Binder design against alkyl hydroperoxide reductase AhpD

The target was the bacterial alkyl hydroperoxide reductase AhpD.

Target sequence: MINEAKKALANPDPVIEDARAAASLMGMNNVYYRFRHMIGKESYSTKRPGLRMNRLAQVLTNKVDFELVCLAVSAINGCEMCVQSHEKVVIEGGLSEDQVHDAVRIAAVIHAAAVGLES

Starting minibinder sequence: SKRDYRKLARVVRALLAELVVAASRKSNSEEWSSDVDDLEDEFLDVVITKGGGDEETVKEVLEAMATFLKPYSPELAEAIEKLIEEL

Predicted starting complex, target first:
């Protein structure tokens, strides 16, 4: 059982594991923080989210890479606050604005392909 | 009804992270931007003109991704090609 799981995991890339975490966590966070921004009421901004975000501290690979993936997912999901936060981290982490721009272009192309396949 | 490509759509979405990370490793952003233009043209041609949602279209999309990545990440391109063989 464990050896079989390890053999199966020998093919999975830790980047794929982190990518799945980024997609899932941004699916949750993008909903919450889009709401916080759109509603525009201060009373909501002081509430504790109460969401389990522990996976953000458990990045298996490079943190800047993880944040760039979160940026791309947040762009697809349309979370303005999340995109701004992730962009700041990746720029501080040494990426250029051109690299961020192209990452978002990749996100757009992949999203279009996925929408086409799902329809 | 059409074939169920929802599992494959999830694979395509998962490739987003691999593509984004691989792209961030490239040292020439102008060359990268031109390669992204080429990938965009291939995806739009396949998705828009051929309708999407059938096995041939799905394989063409994955082949385009593998071709795009080959100069930048031969290992990822090979993994995508093996995925195509499993379809």

All structures and binding effects described here were predicted by computer rather than measured.

The first variant combined Val12Lys and Ser33Arg. Val12, in the binder's first helix, had rested against target Leu117, and Ser33, in its second, had hydrogen-bonded to target Arg105. Compared with the starting design, the computed effect on binding was negative. The variant could not be placed reliably on the target. Lysine brought a charge to a hydrophobic contact and arginine probably faced a like charge, so either could have been responsible.

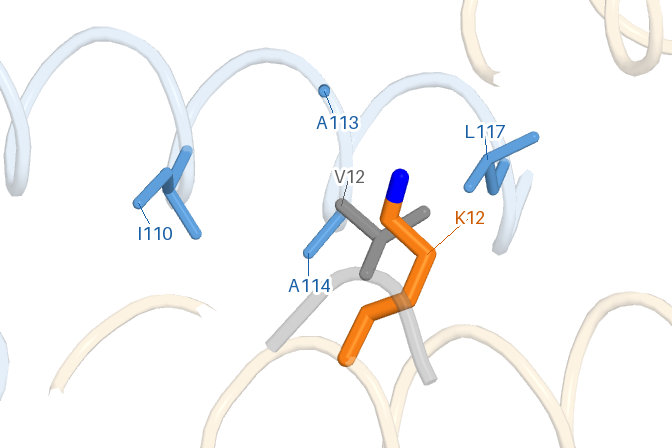
Val12Lys beside target Ile110, Ala113, Ala114 and Leu117, with the old side chain in gray, the new one in orange and target residues in blue. Only one of the repeated predictions is pictured each time, with dashes for its possible hydrogen bonds; the text counts only contacts that most of the models share.

Leu16Val and Leu19Asp changed neighboring first-helix leucines. Both had contacted target Ile106 and Ile110, and Leu16 also reached target Ala107. Relative to the starting design, the pair weakened the predicted association. No dependable binding geometry emerged. Valine is shorter than leucine, and aspartate is costly to remove from water, so both plausibly suited this nonpolar patch poorly.

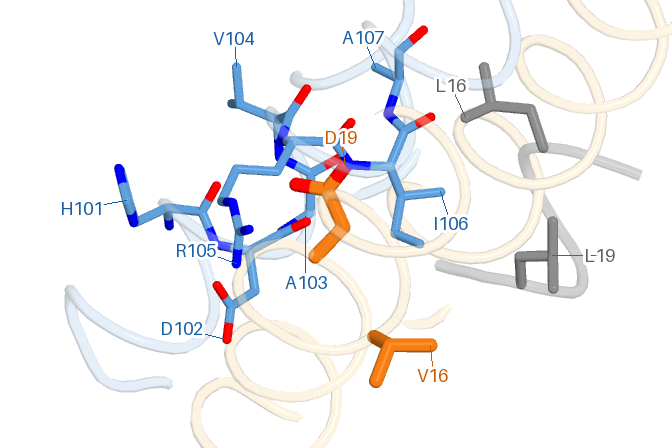
Leu16Val and Leu19Asp, laid onto the earlier design's pose, with target Ile106 and Ala107.

Leu19Asp was next paired with Ala17Val. In the first helix, Ala17 had sat against target Ala19 and Val69, and Leu19 against the target's Ile106 and Ile110. This variant was predicted to bind worse than the starting design, and its position on the target was uncertain. The aspartate was again a suspect, although branched valine may also have crowded the alanine's site.

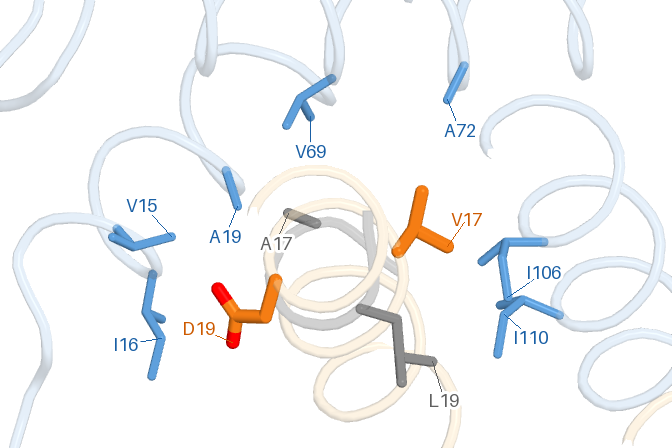
Ala17Val and Leu19Asp, overlaid on the earlier design's pose, with target Ala19, Val69, Ile106 and Ile110.

Trp32Gln and Phe43Pro replaced aromatic residues in the second helix. Trp32 had hydrogen-bonded to target Asp102 and lain against it and target Ile106, while Phe43 had covered target Val109 and Ala113. Following these substitutions, the binder was expected to bind more weakly. The model settled on no trustworthy arrangement. Both changes removed nonpolar surface, and proline, which lacks a backbone amide hydrogen, may have disrupted the helix.

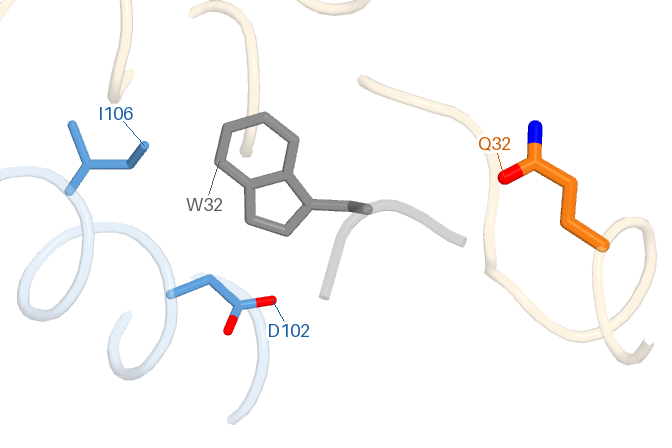
Trp32Gln, superimposed on the earlier design's pose, with target Asp102 and Ile106.

Another variant carried Leu16Arg and Leu39Thr. Leu16 had nestled among target Ile106, Ala107 and Ile110, whereas Leu39, in the second helix, had only grazed target Ile106 and Val109. Binding was expected to decrease relative to the starting design. The new contacts could not be established, but a long, charged arginine was probably hard to accommodate among these hydrocarbon side chains.

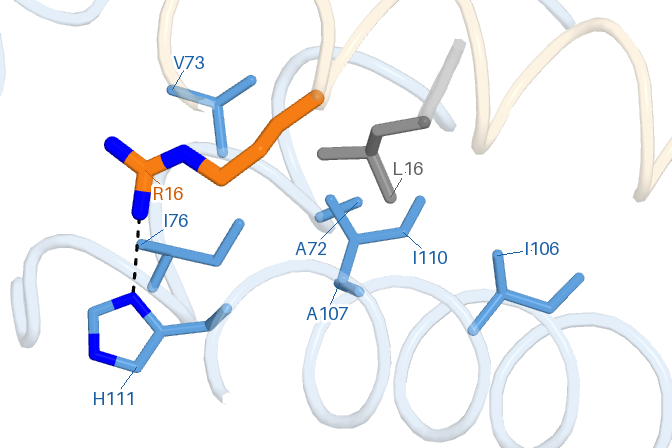
Leu16Arg among target Ile76, Ile106, Ala107 and Ile110.

Arg13Tyr came with Leu16Ile. Arg13, in the first helix, had touched target Ala114 and formed a salt bridge with target Glu118, next to Leu16's site on the target's Ile106, Ala107 and Ile110. Due to these substitutions, the modelled interaction was undermined, and no reliable complex was obtained. Tyrosine could not supply the positive charge, and isoleucine, though just as hydrophobic as leucine, branches nearer the backbone and may have fitted differently.

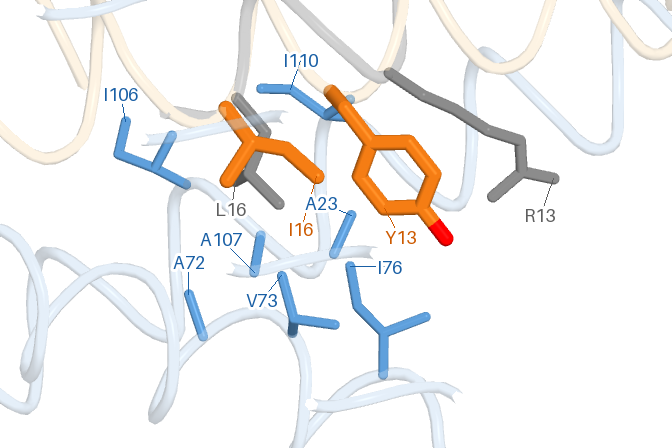
Leu16Ile and Arg13Tyr with target Ile76, Ile106, Ala107 and Ile110.

Leu16Gln and Leu19Arg altered both leucines that had covered target Ile106 and Ile110. The computed result was negative for binding against the starting design. The binder's placement was unresolved. Arginine had now fared poorly at position 19, as aspartate had, which suggested a need for nonpolar character, although each came with another substitution.

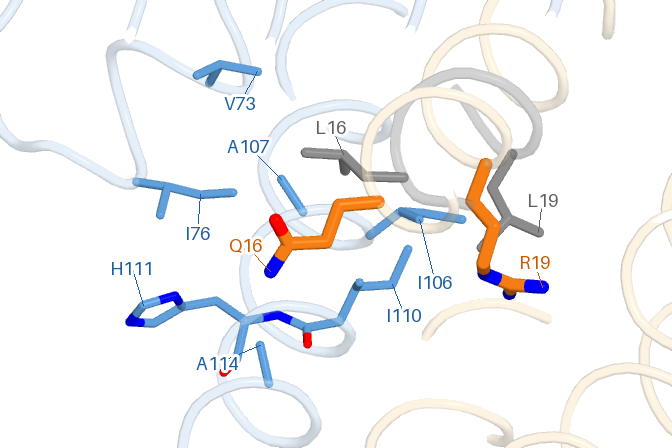
Leu16Gln and Leu19Arg near target Ile106, Ala107 and Ile110.

Glu18Gln was combined with Leu39Phe. Glu18, in the first helix, had contacted target Val15 and Ile16 while lying near the like-charged target Asp13, and Leu39 had skimmed target Ile106 and Val109. The pair left the predicted association about unchanged, and the starting design was retained. Gln18 only brushed target Ile16, while Phe39 settled against target Val109. Elsewhere, binder Leu8 met target Leu117, binder Leu83 met target Ala5, and binder Glu86 approached the like-charged target Glu4. Gains and losses may have cancelled.

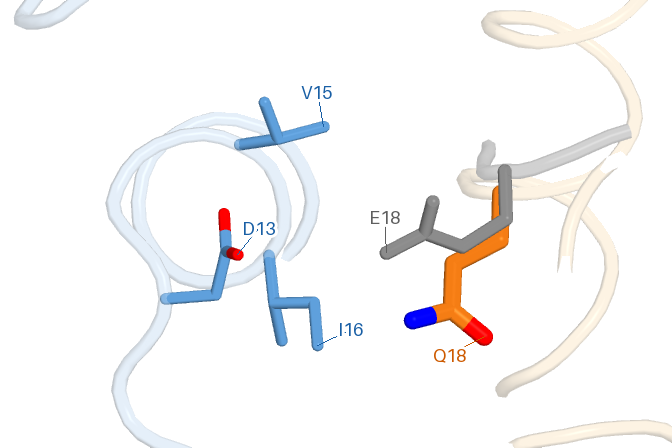
Glu18Gln with target Asp13, Val15 and Ile16.

Arg13Glu and Leu16Gly replaced the salt-bridge partner of target Glu118 and the leucine lying against target Ile106, Ala107 and Ile110. Versus the starting design, the variant was modelled to bind worse. It had no well-defined position on the target. Charge reversal probably turned attraction into repulsion, while glycine would have emptied the hydrophobic site and loosened the helix.

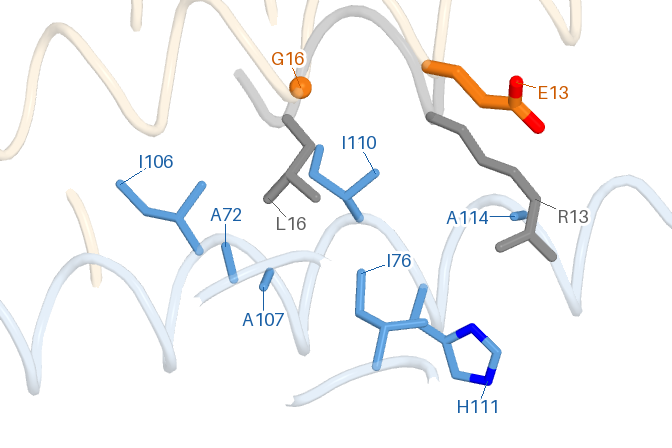
Leu16Gly and Arg13Glu with target Ile106, Ala107, Ile110 and Ala114.

Lys2Met and Arg25Met lay at opposite ends of the first helix. Lys2 had made no steady target contact, and Arg25 had formed a salt bridge with target Asp65. Following the changes, predicted binding was weaker, and the complex could not be modelled with confidence. Loss of the salt bridge seemed the more direct explanation, although it was not tested alone.

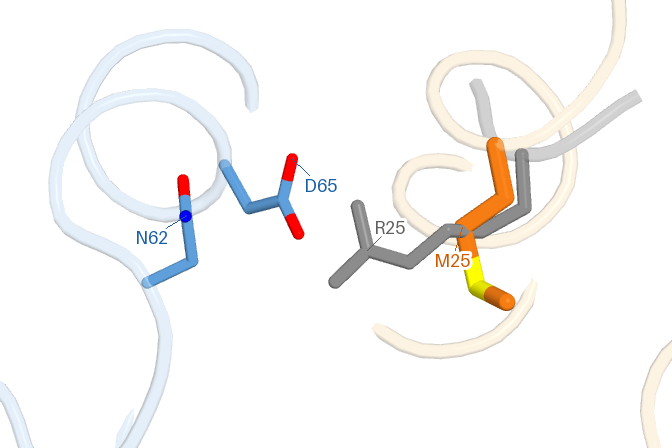
Arg25Met with target Asn62 and Asp65.

Lys2Ser accompanied Ser24Gln. Lys2 had no lasting partner on the target, while Ser24, late in the first helix, had a backbone hydrogen bond with target Gln99. Binding was expected to fall relative to the starting design. The model gave no dependable placement. Glutamine may have been too long for this close approach, but a role for Lys2, replaced in this and the previous variant, could not be excluded.

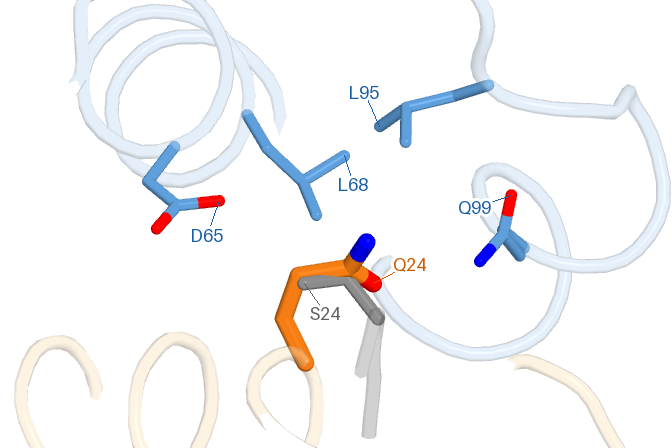
Ser24Gln with target Asp65, Leu68, Leu95 and Gln99.

Tyr5Arg and Leu8Ala changed the beginning of the first helix. Tyr5 had lightly touched target Leu117, and Leu8 had no steady target contact. Due to this pair, the predicted interaction was reinforced, and the variant became the best design so far. Arg5 hydrogen-bonded to the backbone of target Leu117, and both new residues rested against that leucine. Binder Leu16 also gained contact with target Ile76, and binder Ser27 with target Gln99. Arginine plausibly suited the free backbone carbonyls at the end of the target helix, while the smaller alanine may have allowed a closer approach.

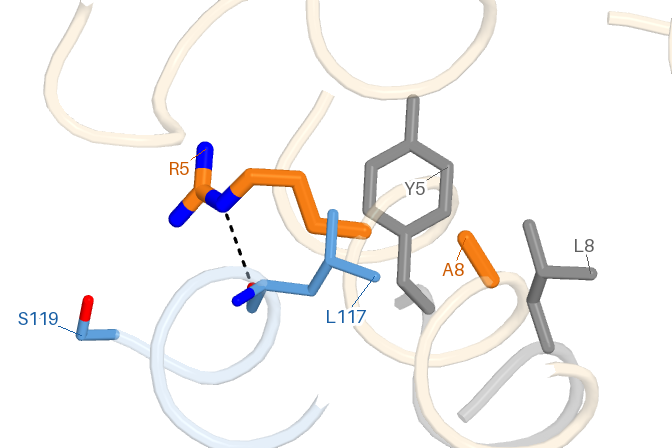
Tyr5Arg and Leu8Ala with target Leu117 and Ser119.

Ser33Asp and Thr57Ile were then added to that design, in which neither Ser33 nor Thr57, in the third helix, had a steady target contact. The computed effect was strongly positive for binding, and this became the best design so far. Asp33 formed a salt bridge and a backbone hydrogen bond with target Arg105, despite lying near the like-charged target Asp102. Binder Glu40 lost its own bridge to that arginine, and Ile57 only grazed target Leu117. Charge pairing was the likelier source of the gain, consistent with the earlier Ser33Arg result, though neither substitution was isolated.

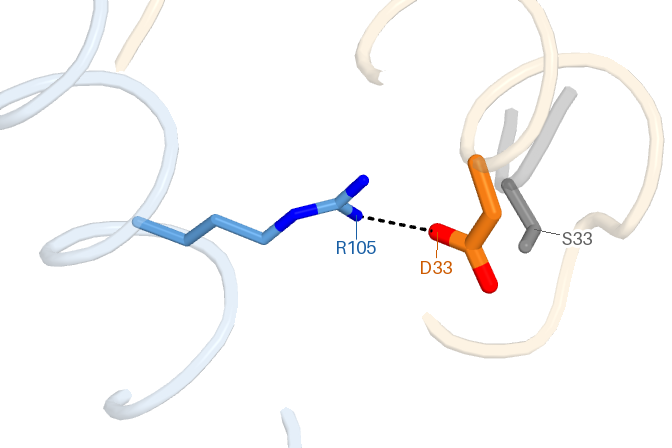
Ser33Asp with target Arg105.

Asn28Ser and Asp37Glu followed. Asn28, in the loop after the first helix, had brushed target Asp98 and Asp102, and Asp37, in the second helix, had formed a salt bridge with target Arg105. Relative to the best design so far, they weakened the predicted association. Ser28 kept a slight contact with target Asp102, Glu37 no longer bridged to the target arginine, and binder Asp33 lost its backbone hydrogen bond there. Although binder Trp32 and Phe68 gained contact with target Ile106, the longer acid may have upset the charge pairing.

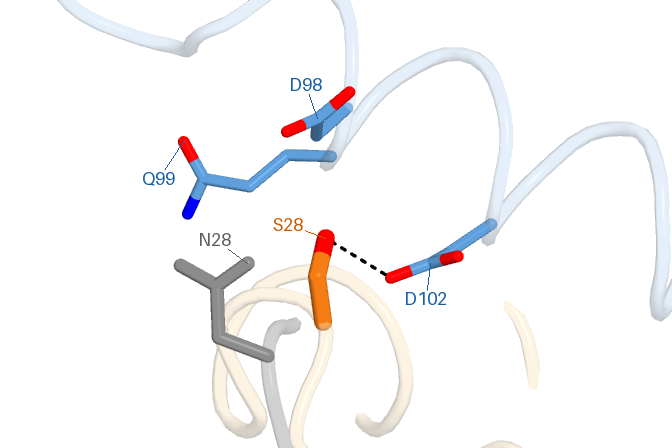
Asn28Ser with target Asp98, Gln99 and Asp102.

Arg25Glu was paired with Trp32Phe. Arg25 had bridged to target Asp65, while Trp32 had no steady contact in the best design so far. Versus that design, the variant was predicted to bind much worse. Glu25 now faced target Asp65 with a like charge. Phe32 lay against target Asp102 and Ile106, but binder Ser27 lost a hydrogen bond, and binder Leu16 and Ala23 lost hydrophobic contacts. Together with Arg25Met, this suggested that position 25 needed a positive charge.

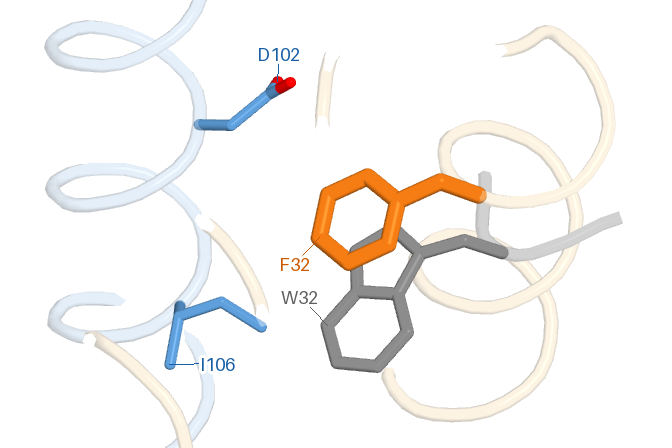
Trp32Phe with target Asp102 and Ile106.

Ala17Pro and Glu18Tyr changed the middle of the first helix. Ala17 had contacted target Ala19 and Val69, and Glu18 now only skimmed target Ile16. Following these substitutions, modelled binding was far weaker than for the best design so far. Pro17 kept the alanine's partners and Tyr18 covered target Ile16 and Ala19. However, binder Arg5 lost a hydrogen bond to the backbone of target Gly116, and binder Val12 shifted from target Ile110 to Ala114. Proline may have distorted the helix and displaced these more distant residues.

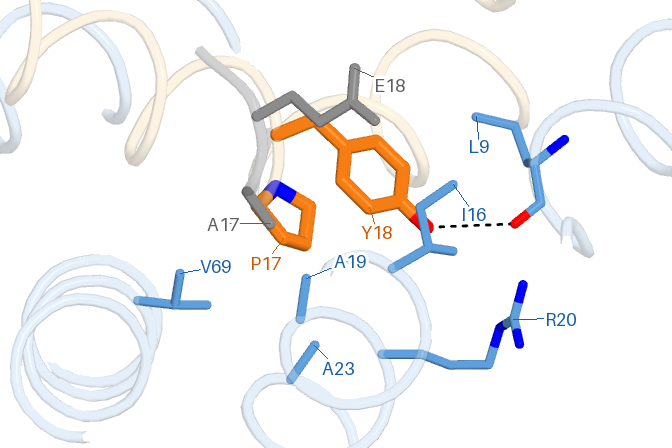
Glu18Tyr and Ala17Pro with target Ile16, Ala19 and Val69.

Leu16Met came with Ser27Gly. Leu16 had sat among target Ile76, Ala107 and Ile110, and loop residue Ser27 had touched target Gln99 and hydrogen-bonded to target Asp102. Binding was expected to decrease sharply relative to the best design so far. Met16 kept the leucine's partners, but Gly27 had no steady contact. Nearby contacts rearranged, and binder Asp33 lost its backbone hydrogen bond with target Arg105. Removing the serine hydroxyl may have freed the loop, though a poorer fit of flexible methionine was also possible.

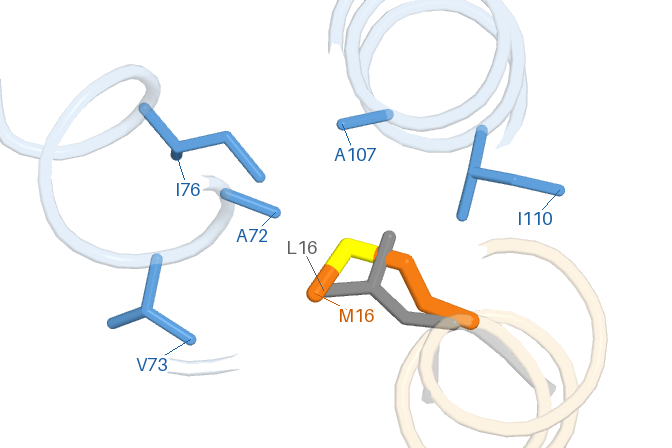
Leu16Met with target Ile76, Ala107 and Ile110.

The best design overall carried Tyr5Arg, Leu8Ala, Ser33Asp and Thr57Ile. It had a confidently modelled interface and was predicted to bind far better than the starting design.

Final sequence: SKRDRRKAARVVRALLAELVVAASRKSNSEEWDSDVDDLEDEFLDVVITKGGGDEEIVKEVLEAMATFLKPYSPELAEAIEKLIEEL

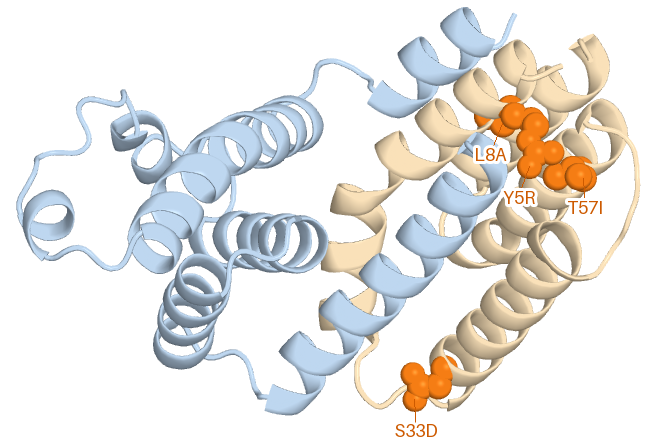
The final complex, with the target in pale blue, the binder in pale orange and side chains that differ from the start as orange spheres.

Since substitutions always came in pairs, preferences at single positions remained inferences. The predictions favored a hydrophobic center, with binder Leu16 and Leu19 over the target's Ile76, Ile106, Ala107 and Ile110, a small Ala17 against target Ala19 and Val69, and binder Phe43 on target Val109 and Ala113. Around it they favored complementary charges, with binder Arg13 facing target Glu118, Arg25 facing target Asp65, and aspartates at 33 and 37 facing target Arg105. Binder Arg5 and Ala8 suited the helix end around target Leu117, and the small, polar Ser24 and Ser27 suited target Gln99 and Asp102.

The predictions disfavored polar or charged replacements in the hydrophobic center, removal or reversal of the arginine charges at 13 and 25, proline within the binding helices, and glycine in place of a contacting side chain. Even the conservative changes at Leu16 and Asp37 appeared only in variants with weaker predicted binding, so side-chain shape and length probably mattered alongside chemistry.